Student: How does a small protein grip a site that mixes greasy phenylalanines with arginines, lysines and acids?

Tutor: It has to cover nonpolar surface without stranding charges away from water. Here the binder has 74 residues, and the target is an ABM domain-containing protein from Bacillales. All the structures and binding outcomes we discuss are computed, not measured.

Student: The target sequence is: MFVITNTLKVEKGNEEKVLARFERLGGIEETPGFILLNVLKTRGTKEYDEFTIFSKWESKEAHDQWTKTESFRQSHRGERSEYVLDFGIAFYDVVAEKAGTGKSPQDAI

The starting binder is: MKIKEIELLYEDPNTKVYRVEFDGGGKLTIIFFLSEDGVFAFLFDKEKGLSYFKELSSKSREELERAAREFLNR

Folding the sequences together gives this model.
């Protein structure tokens, strides 16, 4: 499995714009080999807001095929986001994982 | 403006990430995704923000300079 993260530091007050950008990824959930995407907001920041877009894929190849689609191009076409103060990207192989079984606290008793 | 330095931060068969420094002190992060139809790039500059475009025909130094110039002038 493959993970990509995009970290954005943004001017305070722009969370709605960040979320709107990621709402434009409509249809990604139907992409072959896509597993999930989370938009994570870093807790405790003071001078800016920080978001990490975490996406998980069955393979690097699945992500590569997605980047070749018109859907990818359309979801990323757009104007500059001047409120973005910093940008980072990182790529990961998933080397270990534990997944929840869906048990509730009631079942555990 | 001319590219002063190019640093390769990440590379695999389908993806490259560069940090580019210009002779005026500006810095740009460029992420390429390779495809049969061309190259897709994301560009980040602290003043211009984050942008996307597809129009690179190769990953040569001249193409990087052209892409960076177009982004910074928009």
């Amino acid at each position: 499995m493959f993970v990509i993260t995009n970290t954005l530091k943004v001017e305070k007050g722009n969370e709605e714009k960040v979320l709107a950008r990621f709402e434009r990824l409509g249809g990604i959930e139907e992409t072959p080999g896509f597993i999930l995407l989370n938009v994570l907001k870093t807790r405790g920041t003071k001078e800016y807001d920080e978001f990490t877009i975490f996406s998980k894929w069955e393979s690097k190849e699945a992500h590569d095929q997605w980047t070749k689609t018109e859907s990818f191009r359309q979801s990323h076409r757009g104007e500059r986001s001047e409120y973005v103060l910093d940008f980072g990207i990182a790529f990961y192989d998933v080397v270990a994982e534990k997944a929840g079984t869906g048990k509730s606290p009631q079942d555990a008793i | 403006m001319k590219i002063k330095e190019i640093e390769l931060l990440y590379e695999d068969p389908n993806t490259k990430v560069y940090r580019v420094e210009f002779d005026g002190g500006g810095k740009l992060t460029i992420i390429f995704f390779l495809s049969e139809d061309g190259v897709f790039a994301f560009l980040f500059d602290k003043e211009k923000g984050l942008s996307y475009f597809k129009e690179l025909s190769s990953k040569s130094r001249e193409e990087l300079e052209r892409a960076a110039r177009e982004f910074l002038n928009r």

Each candidate edits the parent, the best binder so far. I'm worried Asn14Asp + Leu50Ser + Tyr52Met might wreck binding. Should I be?

Tutor: Yes, binding is predicted to worsen, and no reliable complex emerges. The old side chains touch the target's Asp64, Phe87 and His76, respectively. The new aspartate might repel Asp64, and serine offers a ring little cover, but the edits can't be separated.

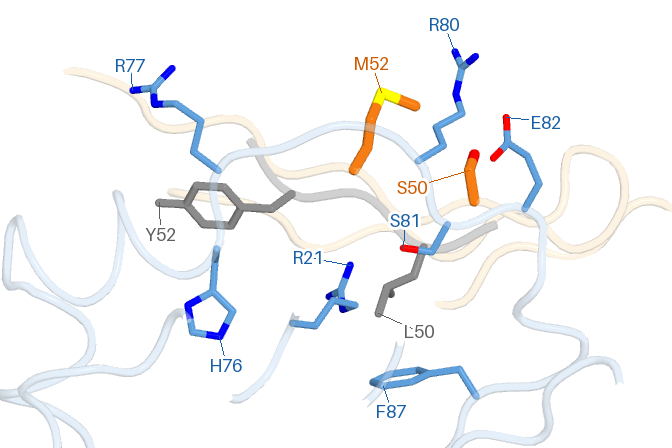
Leu50Ser and Tyr52Met, laid onto the parent's pose near target His76 and Phe87, with old side chains gray, new ones orange and target residues blue. Here and below, any dashes link polar atoms that lie close in one sampled model; some don't hold up in repeat predictions, and the text doesn't count them.

Student: True or false: Tyr10Phe + Phe42Trp costs some binding.

Tutor: True, a loss is predicted, with the placement uncertain. The parent's Tyr10 rests on target Phe91, and its Phe42 on target Phe72 and His76. Tryptophan may be too bulky there, though the missing hydroxyl could also matter.

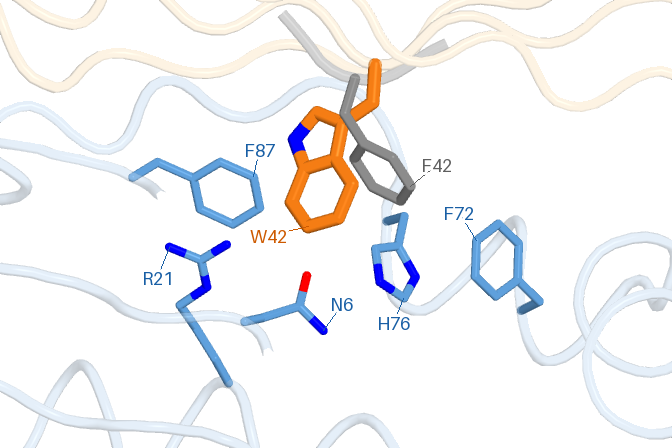
Phe42Trp near target Phe72 and His76.

Student: Where does Tyr10Val + Phe40Lys stand relative to the parent?

Tutor: Behind it in predicted binding, again without a trustworthy pose. Valine removes a ring from target Phe91. The binder's Phe40 lies against target Arg73, where lysine would bring two positive charges together.

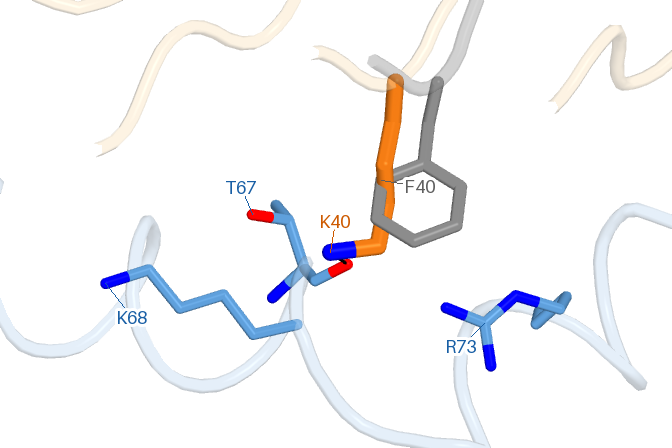
Phe40Lys near target Arg73.

Student: Your verdict on Phe33Tyr + Ser35Tyr + Tyr52Glu: tighter, looser or the same?

Tutor: Tighter, by prediction, so this becomes the parent. The binder's Tyr33 keeps target Thr67 and Phe72 but loses His63. Its Tyr35 reaches target Arg73, where serine touched Lys68. Its Glu52 trades target His76 for Arg80, a plausible partner for an acid. Binder Lys46 also gains a salt bridge to target Asp86. No single edit can claim the gain.

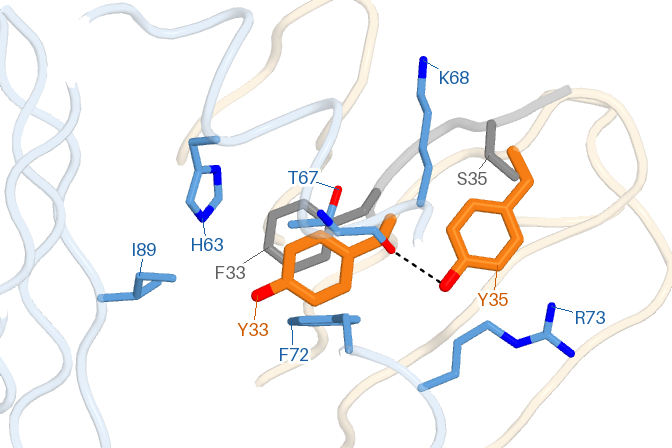
Phe33Tyr and Ser35Tyr near target Thr67, Lys68, Phe72 and Arg73.

Student: Should I fear for binding with Thr15Ile + Ile31Thr + Glu63Lys?

Tutor: No, predicted binding is about unchanged, and the parent stays. The binder's Ile15 meets target Phe91 as threonine did. Its Thr31 leaves target Phe87 and only grazes Ile89, apparently at little net cost. Binder position 63 has no lasting contact either way.

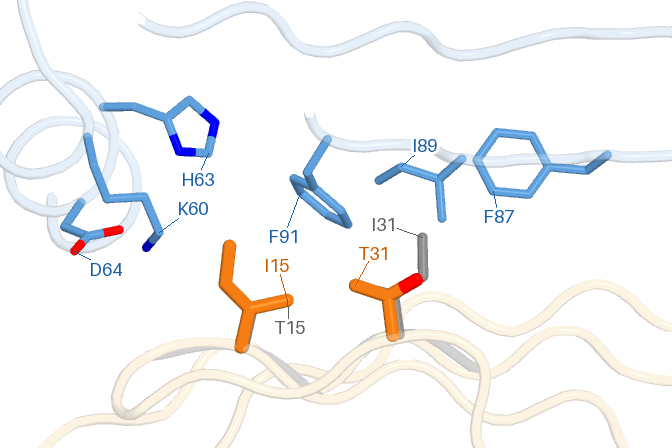
Thr15Ile and Ile31Thr near target Phe87, Ile89 and Phe91.

Student: True or false: Phe44Val + Lys46His + Leu50Phe weakens binding.

Tutor: False; predicted binding holds about level, so we keep the parent. The pose shifts. Valine retains only Phe87 of the target's Val84, Asp86 and Phe87. Histidine replaces the salt bridge to target Asp86 with hydrogen bonds, and binder Phe50 meets target Arg80 instead of Glu82. Gains and losses may cancel.

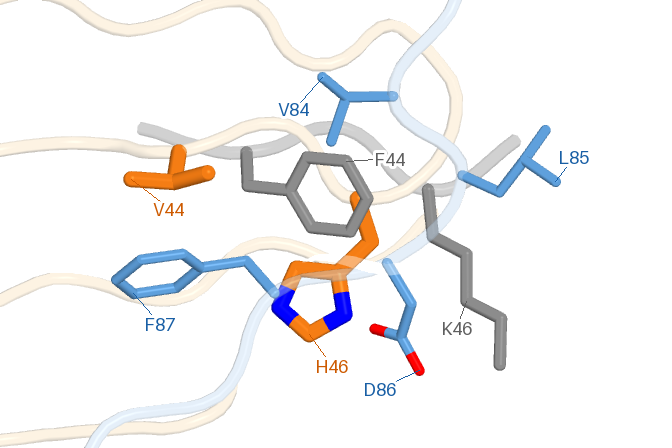
Lys46His and Phe44Val near target Val84, Asp86 and Phe87.

Student: How does Ile31Arg + Glu52Ala + Glu55Arg compare with the parent?

Tutor: It is predicted to fall behind, with no dependable docking. Arg31 puts a binder charge where isoleucine covered target Phe87 and Ile89. The other edits remove the acid beside target Arg80 and reverse the one bridging target Arg73 and Arg77. Any of these could hurt.

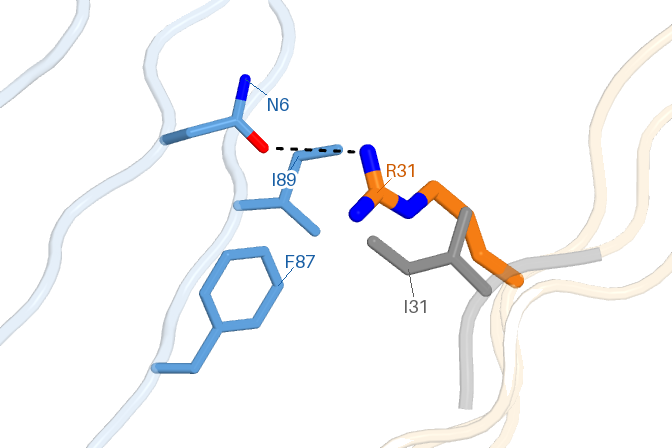
Ile31Arg near target Phe87 and Ile89.

Student: Tighter, looser or the same for Thr15Ile + Ile31Thr + Phe40Asp?

Tutor: Tighter in the model, and all three carry forward. The binder's Phe40 touched target Phe72, Arg73 and His76; aspartate instead forms a salt bridge with Arg73. Binder Gly49 gains a backbone hydrogen bond to target Val84. The other two edits behave as they did alongside Glu63Lys, when the outcome was level, so I infer that the aspartate is the likely contributor.

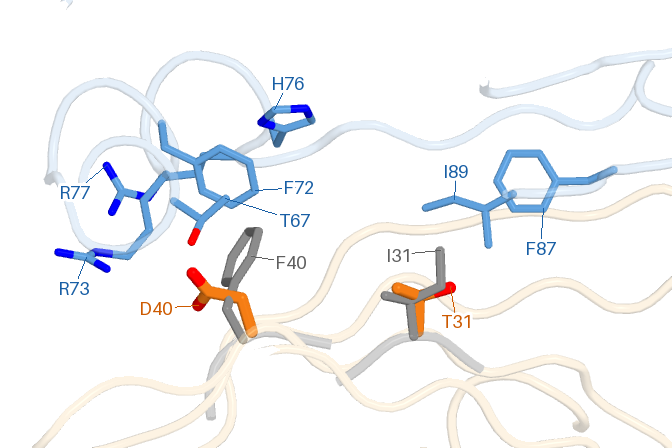
Phe40Asp and Ile31Thr near target Arg73 and Ile89.

Student: Could Tyr10His + Asp40Asn + Glu52Leu wreck binding?

Tutor: Yes, predicted binding is far worse. Histidine still meets target Phe91, but asparagine loses the bridge to target Arg73, and leucine loses target Arg80. The binder's links from Lys46 and Gly49 go too. Removing two acids opposite arginines is a plausible cause.

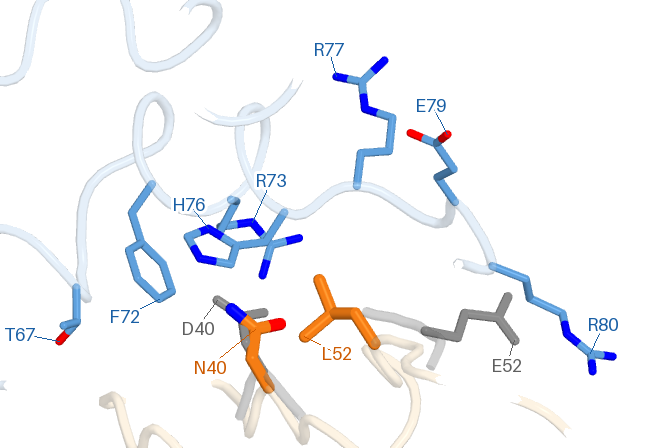
Glu52Leu and Asp40Asn near target Arg73 and Arg80.

Student: True or false: Tyr10Phe + Asn14His + Phe44Trp gives up some binding.

Tutor: True, according to the prediction. Phenylalanine keeps target Phe91, histidine hydrogen-bonds to target Thr67, and tryptophan adds target Leu85. However, binder Tyr35 and Asp40 lose packing against target Arg73. Extra contact in one place may disturb the fit elsewhere.

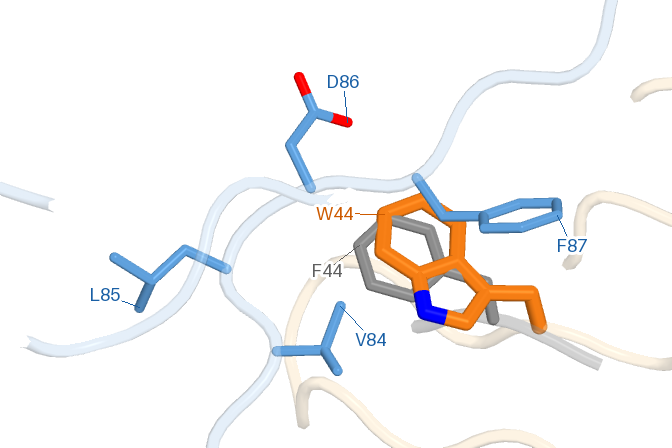
Phe44Trp near target Val84, Leu85, Asp86 and Phe87.

Student: Where does Ile15Trp stand against the parent?

Tutor: Far behind in predicted binding, with no credible pose. Threonine and isoleucine both fit against target Phe91, so the large double ring probably lacks room.

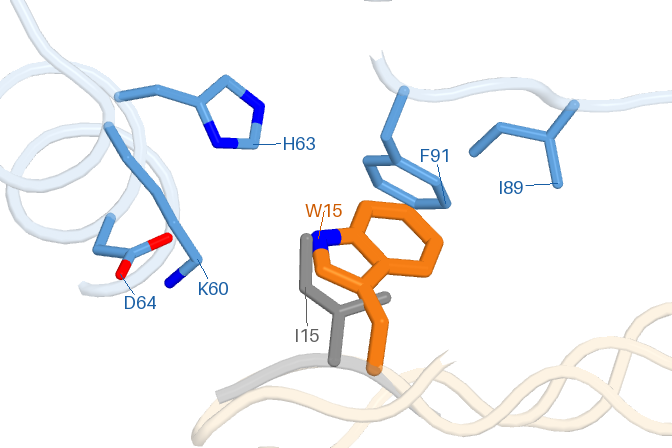
Ile15Trp near target Lys60, Ile89 and Phe91.

Student: What's the verdict on Leu50Ser + Ser51Leu?

Tutor: Predicted tighter, giving a new parent. The binder's Ser50 hydrogen-bonds to target Glu82, which leucine merely touched. Its Leu51 keeps the backbone bond to target Ser81 and adds contact with Phe87. Neighbouring strand residues point opposite ways, and the swap seems to give each a suitable partner. Leu50Ser also appeared in a losing candidate, so context may matter.

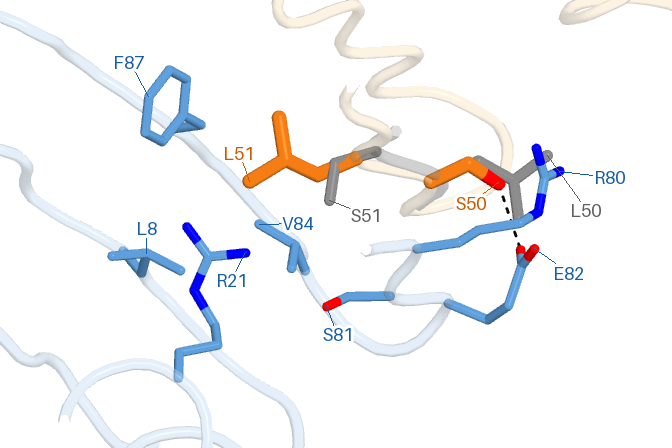
Ser51Leu and Leu50Ser near target Ser81, Glu82 and Phe87.

Student: Should Asp40Lys + Leu51Ile worry me?

Tutor: Yes, a large drop is predicted. Lysine reaches the backbone of target Arg73 but forfeits the salt bridge. Isoleucine touches target Val84, losing Phe87 and the backbone bond to Ser81. Both charge reversal and altered branching could contribute.

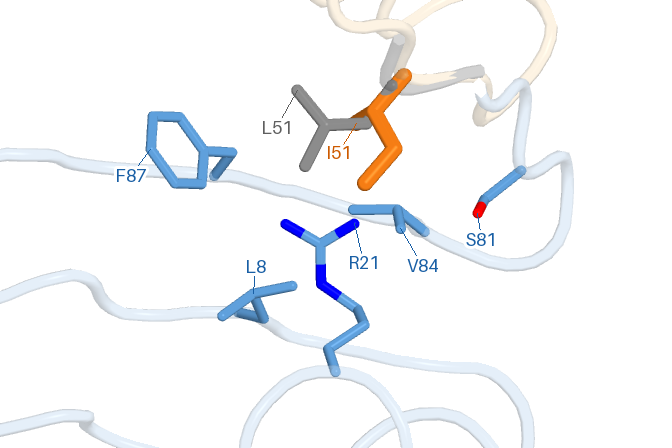
Leu51Ile near target Ser81, Val84 and Phe87.

Student: True or false: Tyr35Gln + Phe71Tyr costs binding.

Tutor: True, the model has it weakening. Glutamine keeps target Arg73 and bonds to the backbone of Thr67, but loses the side-chain contact with Lys68. Binder Tyr71 loses phenylalanine's contact with target Arg80. Rings lying against these long, positive side chains may be worth more than the added hydrogen bonding.

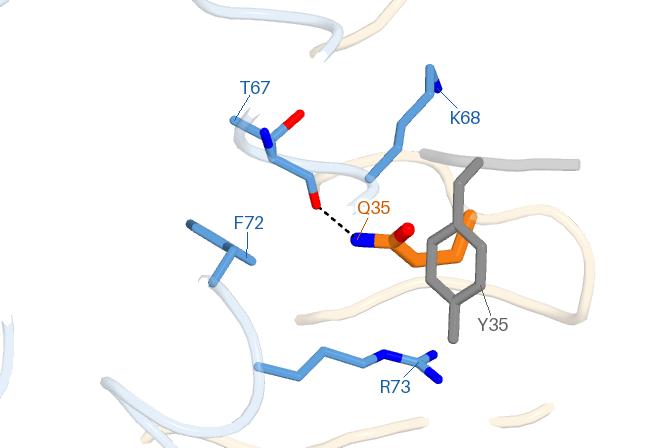
Tyr35Gln near target Thr67, Lys68 and Arg73.

Student: Where does Phe44His rank?

Tutor: Far behind the parent in predicted binding. Histidine keeps target Asp86 and Phe87 but loses Val84, and binder Ser50 loses its bond to target Glu82. Valine also lost Val84 in a level candidate, so I suspect histidine's polarity more than that missing contact.

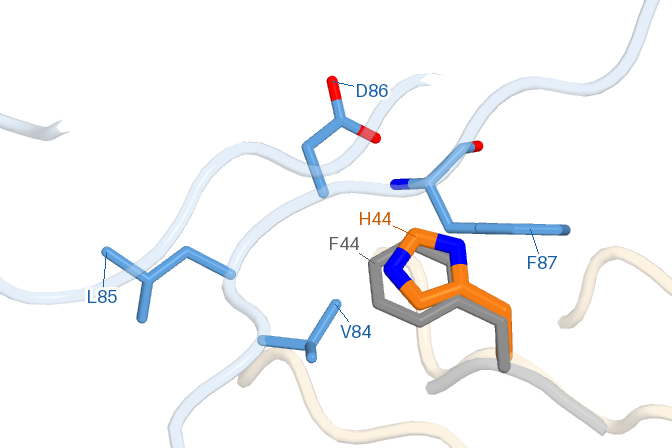
Phe44His near target Val84, Asp86 and Phe87.

Student: And Phe32Leu: tighter, looser or the same?

Tutor: Tighter, as computed, and it carries forward. Neither side chain steadily touches the target, although binder Asp40 gains contact with target Phe72. The contacts don't really explain this; a change in the binder's own packing is one possibility.

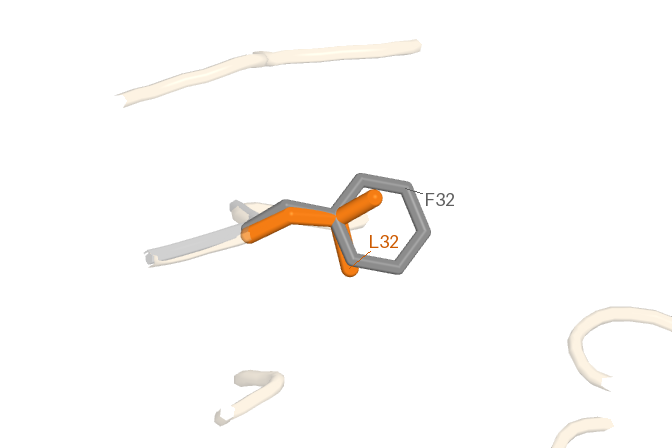
Phe32Leu, with no target residue close enough to draw.

Student: Might Leu34Ile + Tyr35Trp + Phe44Pro wreck binding?

Tutor: Yes, it is predicted to be far worse, and the pose moves. Isoleucine loses a faint contact with target Lys68, while tryptophan keeps Lys68 but drops Arg73. Proline abandons target Val84, Asp86 and Phe87. Lacking a backbone NH, it may also disrupt the binder's strand.

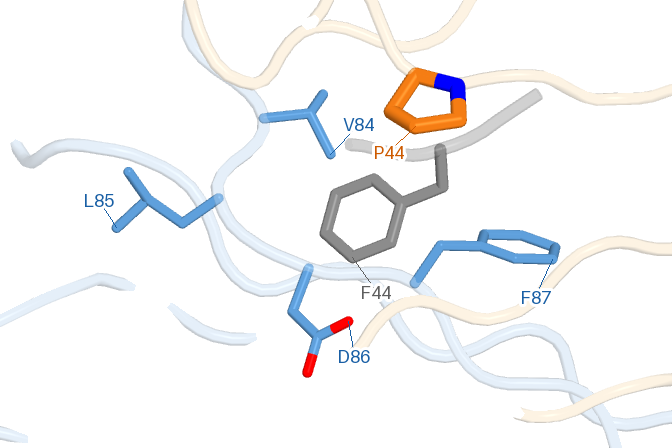
Phe44Pro near target Val84, Asp86 and Phe87.

Student: Which design comes out best?

Tutor: The one carrying Thr15Ile + Ile31Thr + Phe32Leu + Phe33Tyr + Ser35Tyr + Phe40Asp + Leu50Ser + Ser51Leu + Tyr52Glu. Its predicted binding is far better than the start's, and its interface is modelled with confidence.

Its sequence is: MKIKEIELLYEDPNIKVYRVEFDGGGKLTITLYLYEDGVDAFLFDKEKGSLEFKELSSKSREELERAAREFLNR

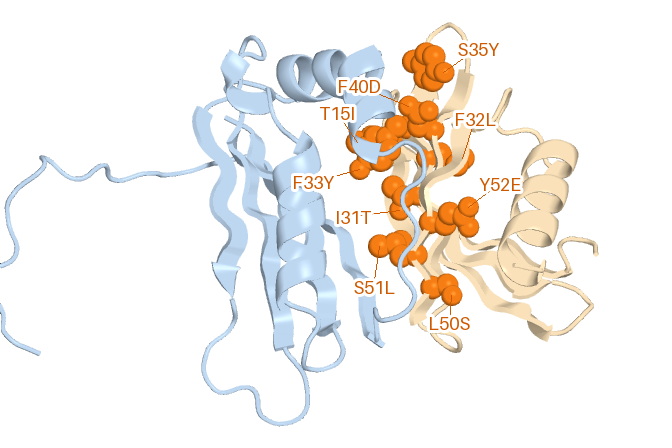
The final complex, with the target pale blue, the binder pale orange and side chains that differ from the start as orange spheres.

Student: So what does this target want from a binder?

Tutor: The predictions favor acids facing its positive residues: binder Asp40, Glu52, Glu55 and Asp12 pair with target Arg73, Arg80, Arg77 and Lys60, respectively. They also favor a strand bonded to the target's backbone between Glu79 and Val84, with binder Ser50 meeting target Glu82 and binder Leu51 covering target Phe87.

Around that, they favor binder rings: Tyr33 and Phe42 against target Phe72, Tyr35 against target Lys68 and Arg73, Phe44 against target Val84 and Phe87, and Tyr10 against target Phe91. Binder position 15 suits a modest side chain, and the contact-free position 32 does better with leucine than phenylalanine.

The clearest things to avoid in the binder are tryptophan at 15 and histidine at 44, each tested alone. Grouped edits also caution against positive charges facing the target's arginines, removing the acids there, and proline at binder position 44.